The target was a bacterial cyclic nucleotide-binding protein.

Target sequence: MSLNEEVELLRSIPLFAKIEPSKLKLLAFTSERLAFQEGQSLFQQGDMGDAAYLVMDGTADVIIEGPDGGKLTVAQIGRDAFVGEIAILCDIPRTATITATAKLDTLRISKDLFFRLVNEFPTMAVEIMRELAKRQEQTNQQLTEANRRLRELENGGG

Starting minibinder sequence: MTERERRLAEFLERASPIFEEFPPIKLRRALAAAGLGGTSDAAVEAEVQRQLRIFKQSVIEDALQ

All structures and effects described here are a model's predictions, plausible but not verified by experiment.

The first candidate carried A15S/P17R in helix 1 of the binder. A15 had rested against target L26, and P17 had only grazed target R116. Predicted binding was improved. S15 kept the L26 contact and R17 formed a salt bridge with target E120, although binder P23 lost contact with target T30. The new charge pair may have helped, but the two changes were not tested separately. Both entered the baseline, the best design so far.

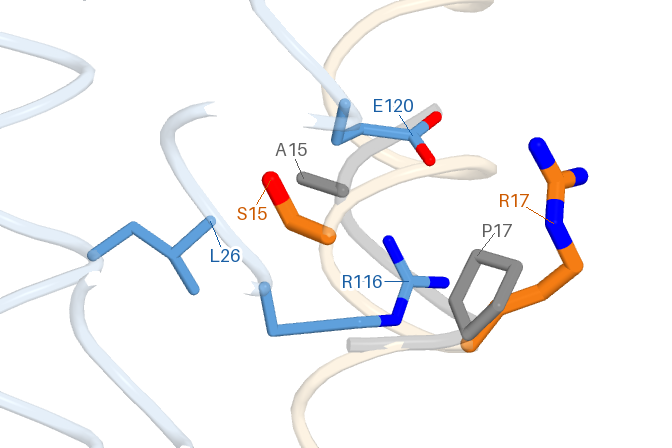
A15S/P17R near target L26, R116 and E120, with old side chains in gray, new ones in orange and target residues in blue. Throughout, dashed lines are the polar contacts of just the one model drawn; the text follows the consensus of the predictions, so the two can differ.

K26Q/F55E altered both helices. Binder K26 had hydrogen-bonded to the backbone of target T30 and contacted E32, while F55 in helix 2 had lain against target K25, L26 and F29. Computed binding went down sharply, and the binder could not be placed reliably. A carboxylate probably suited the largely nonpolar site of F55 poorly, though the lost lysine may also have mattered.

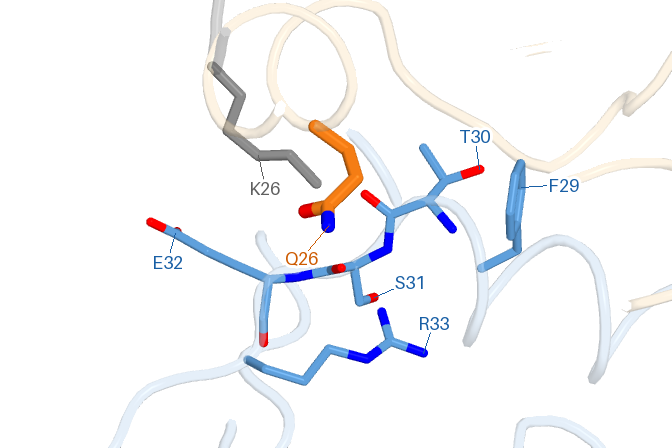
K26Q, superimposed on the baseline pose, beside target F29, T30, S31, E32 and R33.

P24A replaced a helix 1 proline that had no stable contact with the target. Predicted binding was greatly reduced, leaving no dependable model of the complex. The contacts did not explain this, but the proline may have shaped the helix and positioned its neighbors.

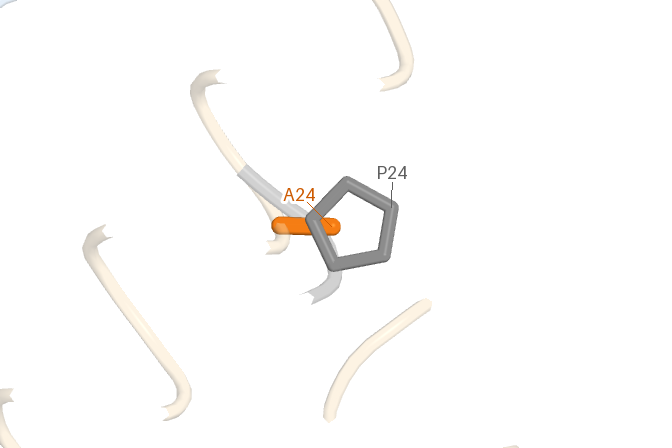
P24A, with no target residue near enough to be drawn.

The next candidate was R14I/S58V. Binder R14 had contacted target E120 and F121, forming a salt bridge with E120 and a hydrogen bond to its backbone. S58 in helix 2 had hydrogen-bonded to target K25. Computed binding went down. I14 and V58 still touched the same partners but made none of those polar bonds, whose loss at either site could account for the decline.

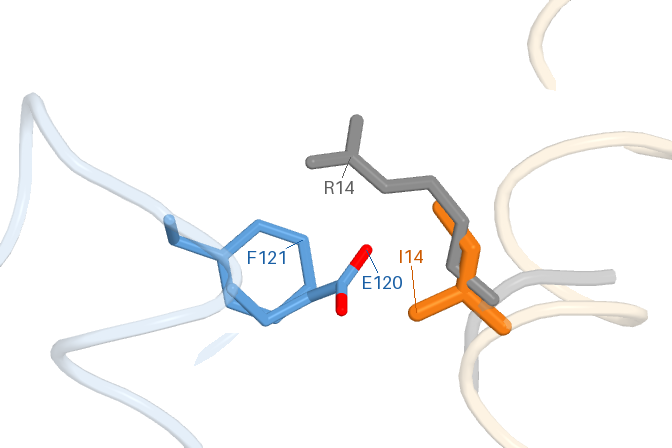
R14I beside target E120 and F121.

D62T changed the helix 2 aspartate that had formed a salt bridge with target K25. The result was a large reduction in predicted binding. T62 hydrogen-bonded to K25 instead, and binder F22 lost contact with target T30. A neutral hydroxyl was apparently a poor substitute for a negative charge beside this lysine.

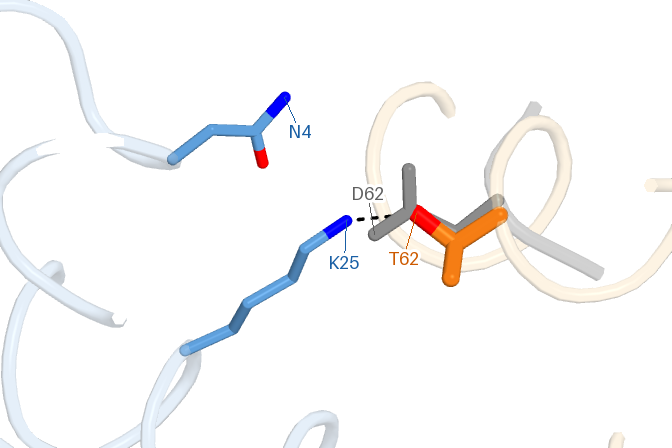
D62T near target N4 and K25.

K26R/F55L returned to the binder lysine near target T30 and E32 and the phenylalanine against target K25, L26 and F29. Computed binding went down steeply, with no trustworthy placement of the binder. The changes preserved charge and hydrophobicity, respectively, so side-chain shape probably mattered at one or both positions.

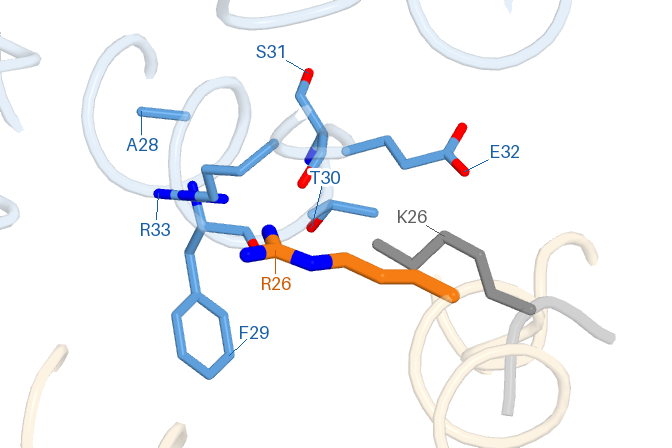
K26R, superimposed on the baseline pose, beside target A28, F29, T30, S31, E32 and R33.

F11H/R14F changed two residues on one face of helix 1. F11 had contacted target S22, K23 and F121, and R14 had bonded to target E120. Predicted binding was strongly reduced, and the binding geometry became uncertain. Histidine is more polar than phenylalanine, and F14 could not form a salt bridge, so either change could have been responsible.

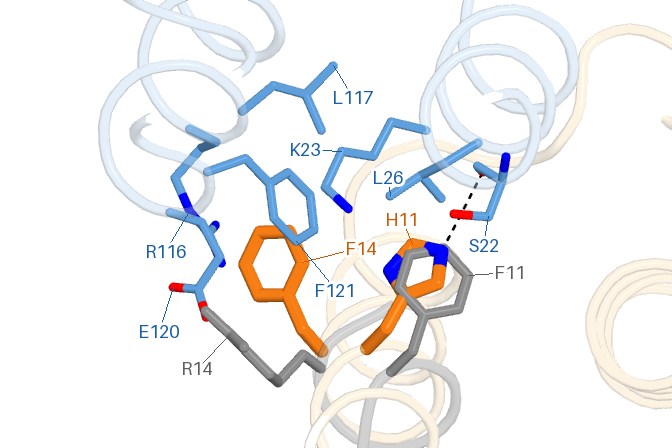
F11H/R14F near target S22, K23, L26, R116, L117, E120 and F121.

S58Q lengthened the binder serine that had hydrogen-bonded to target K25. Computed binding went down by a wide margin, and no reliable arrangement emerged. Glutamine can also form hydrogen bonds, so its greater length may have been the obstacle.

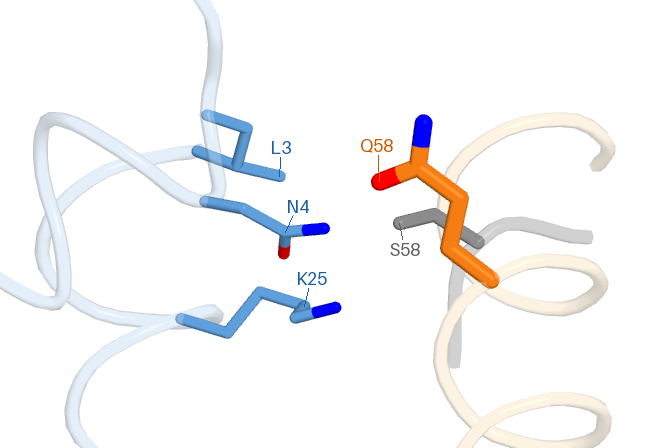
S58Q near target L3, N4 and K25.

In S15R/S58D, charged residues replaced the binder serines next to target L26 and K25, respectively. Predicted binding was much reduced, and the model could not settle on a complex. Although D58 might have been expected to pair with K25, arginine may have been too bulky beside L26, or aspartate may have fitted poorly where serine had.

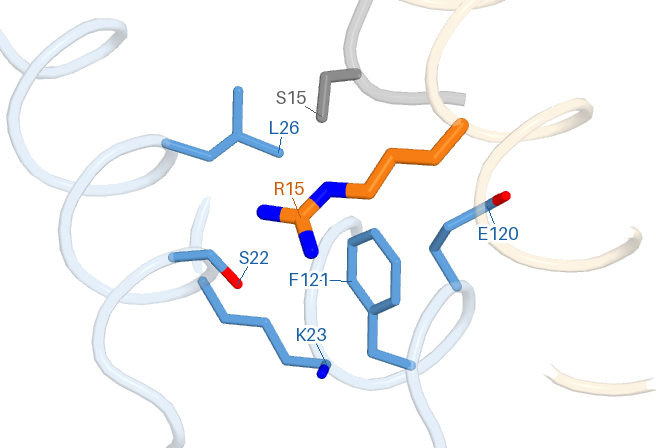
S15R, superimposed on the baseline pose, near target S22, K23, L26, E120 and F121.

P23Y replaced a helix 1 proline that had no persistent target contact in the baseline. Computed binding went up substantially. Y23 lay against target F29, while binder I18 gained contacts with target L26 and F121, and binder F19 with L26. The added ring probably covered more of the hydrophobic patch and helped seat the helix. This candidate became the baseline.

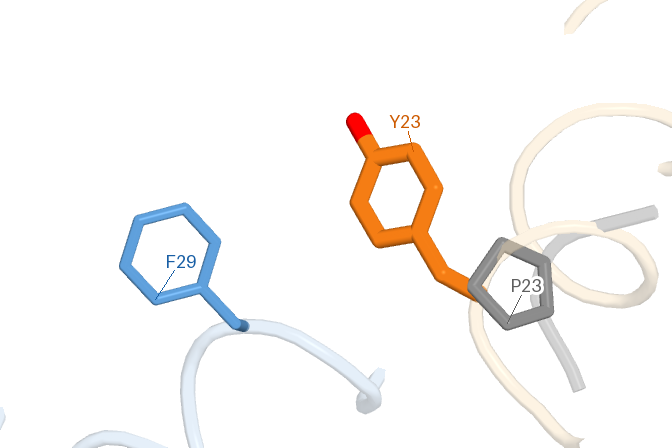
P23Y beside target F29.

F55Y added a hydroxyl to the binder ring that contacted target K25, L26 and F29. Predicted binding was essentially unchanged. Y55 kept these contacts and hydrogen-bonded to the backbone of target S22, but binder S15 lost contact with L26 and S58 lost its backbone hydrogen bond with K25. Gains and losses may have cancelled, and the baseline kept F55.

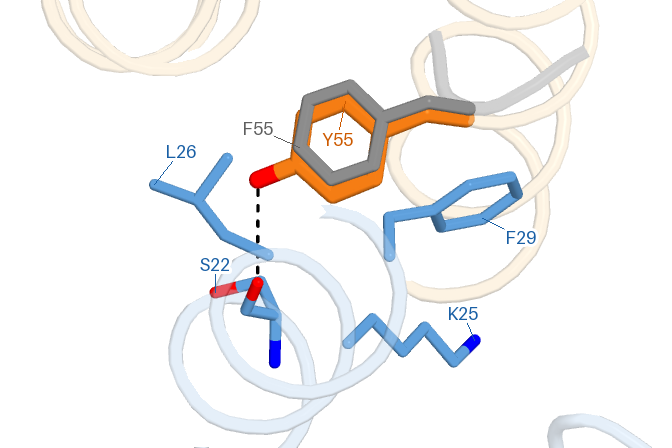
F55Y near target S22, K25, L26 and F29.

F55L, now on its own, put an aliphatic side chain in place of the same ring. Computed binding went down. L55 still reached target K25, L26 and F29, but binder F19 lost contact with L26. Since tyrosine had been tolerated, the site appeared to prefer a broad aromatic surface.

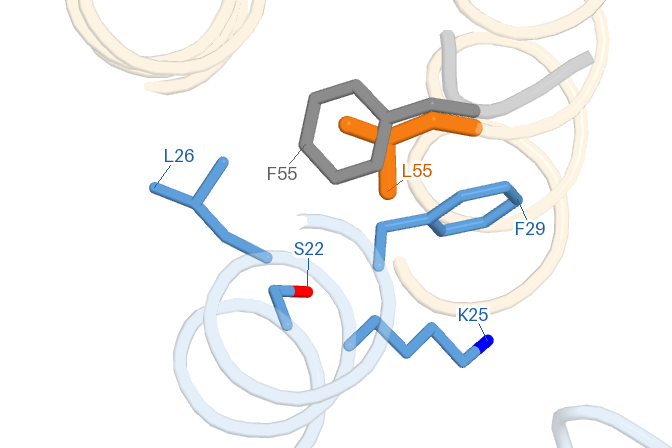
F55L near target S22, K25, L26 and F29.

V59Y enlarged a helix 2 residue that had touched target S22. This reduced predicted binding. Y59 hydrogen-bonded to the backbone of target S22 and L26, yet binder F11, I18 and F19 lost contact with target K23, F121 and L26, respectively. The large ring may have gained its bonds at the expense of helix 1 packing.

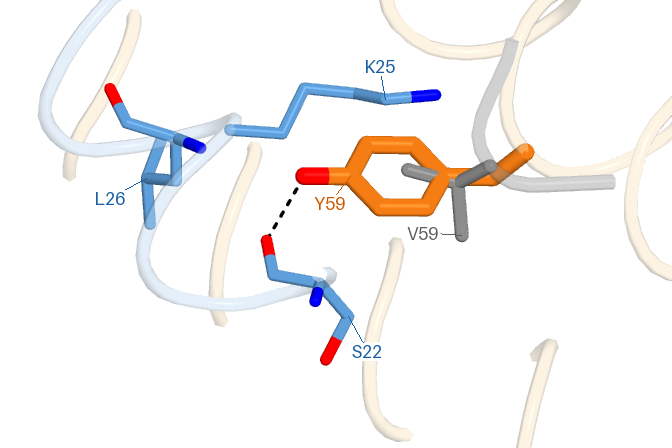
V59Y near target S22, K25 and L26.

F11D/S15A replaced the binder phenylalanine against target S22, K23 and F121 and restored the original alanine beside target L26. Computed binding went down. D11 formed a salt bridge with K23 but lay near the like charge of target E20, and A15 only brushed L26 and F121. Losing the ring was a plausible cause, though its effect was not isolated.

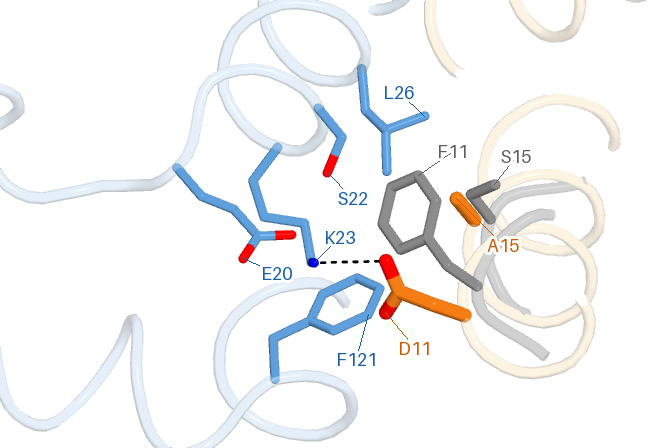
F11D/S15A near target E20, S22, K23, L26 and F121.

F11L/K26Y changed the same phenylalanine along with binder K26, which in this baseline had hydrogen-bonded to the backbone of target F29 and S31 and contacted T30, S31 and E32. Predicted binding was markedly reduced. L11 retained only target F121, Y26 traded the backbone bonds for a hydrogen bond to target S110, and binder Y23 lost contact with F29. Weaker anchoring at either position may have loosened helix 1.

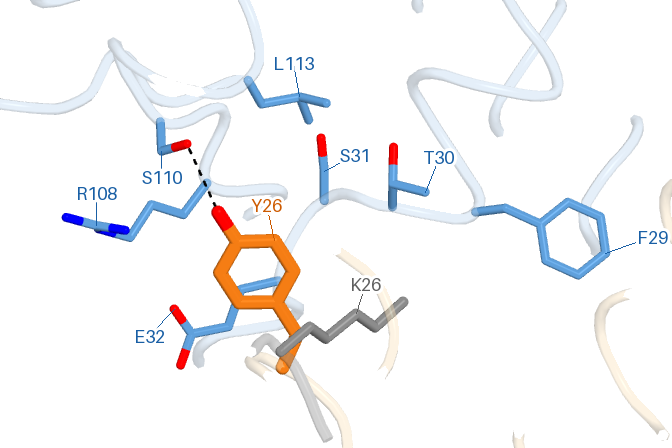
K26Y near target F29, T30, S31, E32, R108, S110 and L113.

R29V shortened a helix 1 arginine that had formed a salt bridge with target E32 while lying close to target R108. Computed binding went down. V29 scarcely reached E32, suggesting that the salt bridge had outweighed any repulsion from R108.

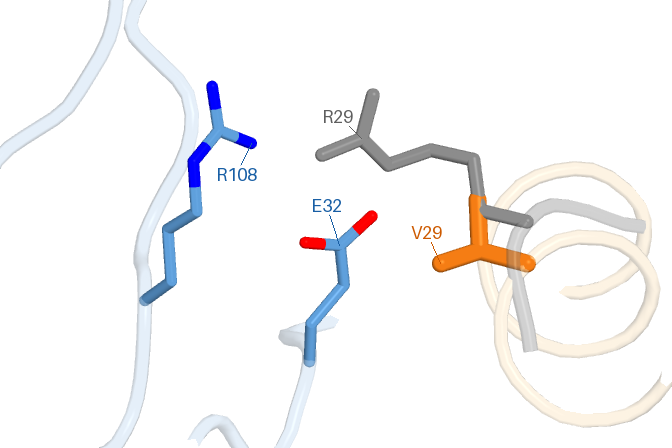
R29V near target E32 and R108.

F19Y added a hydroxyl to the helix 1 ring lying against target L26 and F29. A reduction in predicted binding followed. Y19 kept contact with F29 but not L26, perhaps because the polar group was hard to accommodate in this hydrophobic patch.

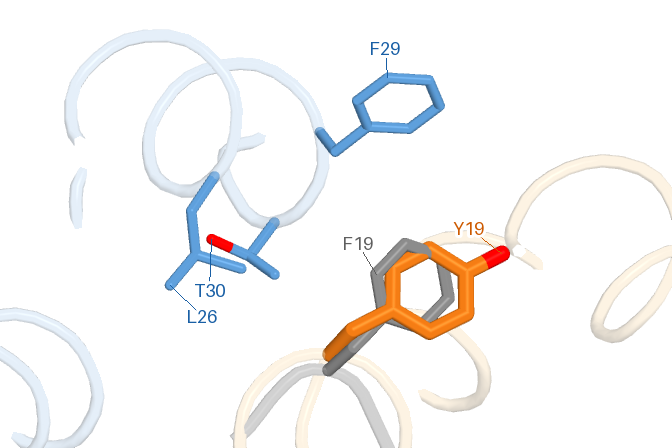
F19Y near target L26, F29 and T30.

F22M replaced the helix 1 ring that had contacted target T30, D112, L113 and R116. Predicted binding stayed about the same. M22 kept all of these partners except R116, so a flexible hydrophobic side chain seemed adequate here. The baseline retained F22.

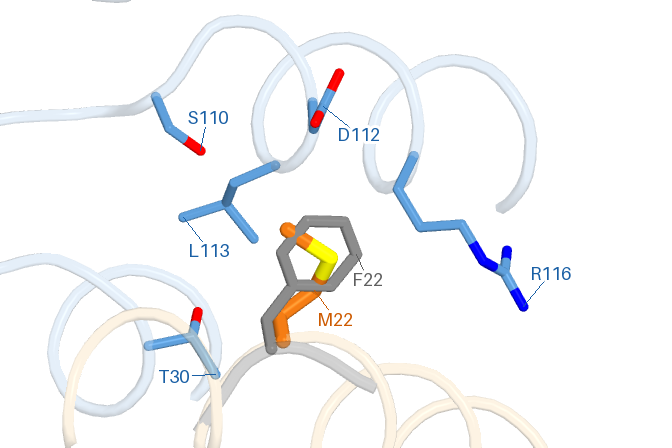
F22M near target T30, S110, D112, L113 and R116.

F19R introduced a charge at the binder position facing target L26 and F29. Computed binding went down considerably. R19 still contacted both, but binder V59 lost target S22. Placing a charge against nonpolar residues was probably costly, consistent with the milder penalty for tyrosine.

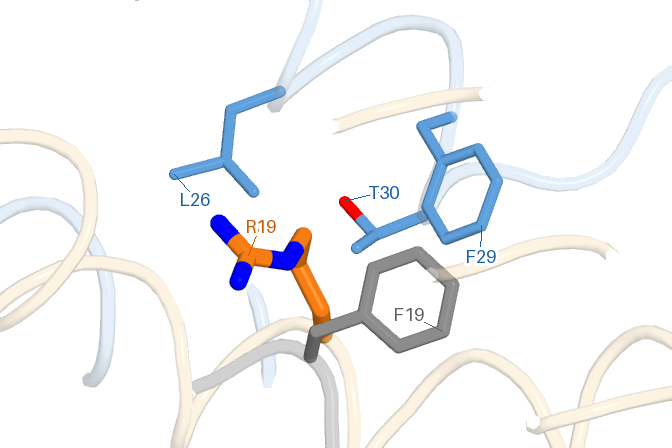
F19R near target L26, F29 and T30.

The best design overall carried A15S/P17R/P23Y. Its predicted binding was greatly improved over the start, and its interface was modelled with confidence, although the R17 salt bridge was no longer among its contacts.

Final sequence: MTERERRLAEFLERSSRIFEEFYPIKLRRALAAAGLGGTSDAAVEAEVQRQLRIFKQSVIEDALQ

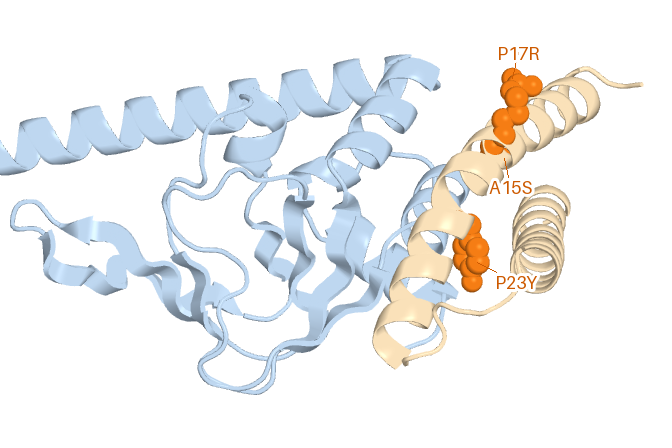
The final complex, with the target in pale blue, the binder in pale orange and side chains that differ from the start as orange spheres.

The predictions favored aromatic coverage of target L26 and F29, with phenylalanine at binder position 19, tyrosine at 23 and phenylalanine or tyrosine at 55. Binder I18 and either phenylalanine or methionine at 22 extended the nonpolar surface toward target L117 and L113. Around this core, they favored D62 and the small S58 at target K25, and R29 at target E32. Binder F11, R14 and K26 also appeared worth keeping for their contacts with target F121, E120 and the backbone around T30, though each was changed only alongside another residue.

The predictions disfavored polar or charged groups at binder position 19, leucine at 55, longer or bulkier residues at 58 and 59, and removal of the salt bridges at 29 and 62. They also favored keeping binder P24, despite its lack of stable target contact. New hydrogen bonds brought no computed gain when existing packing was lost with them.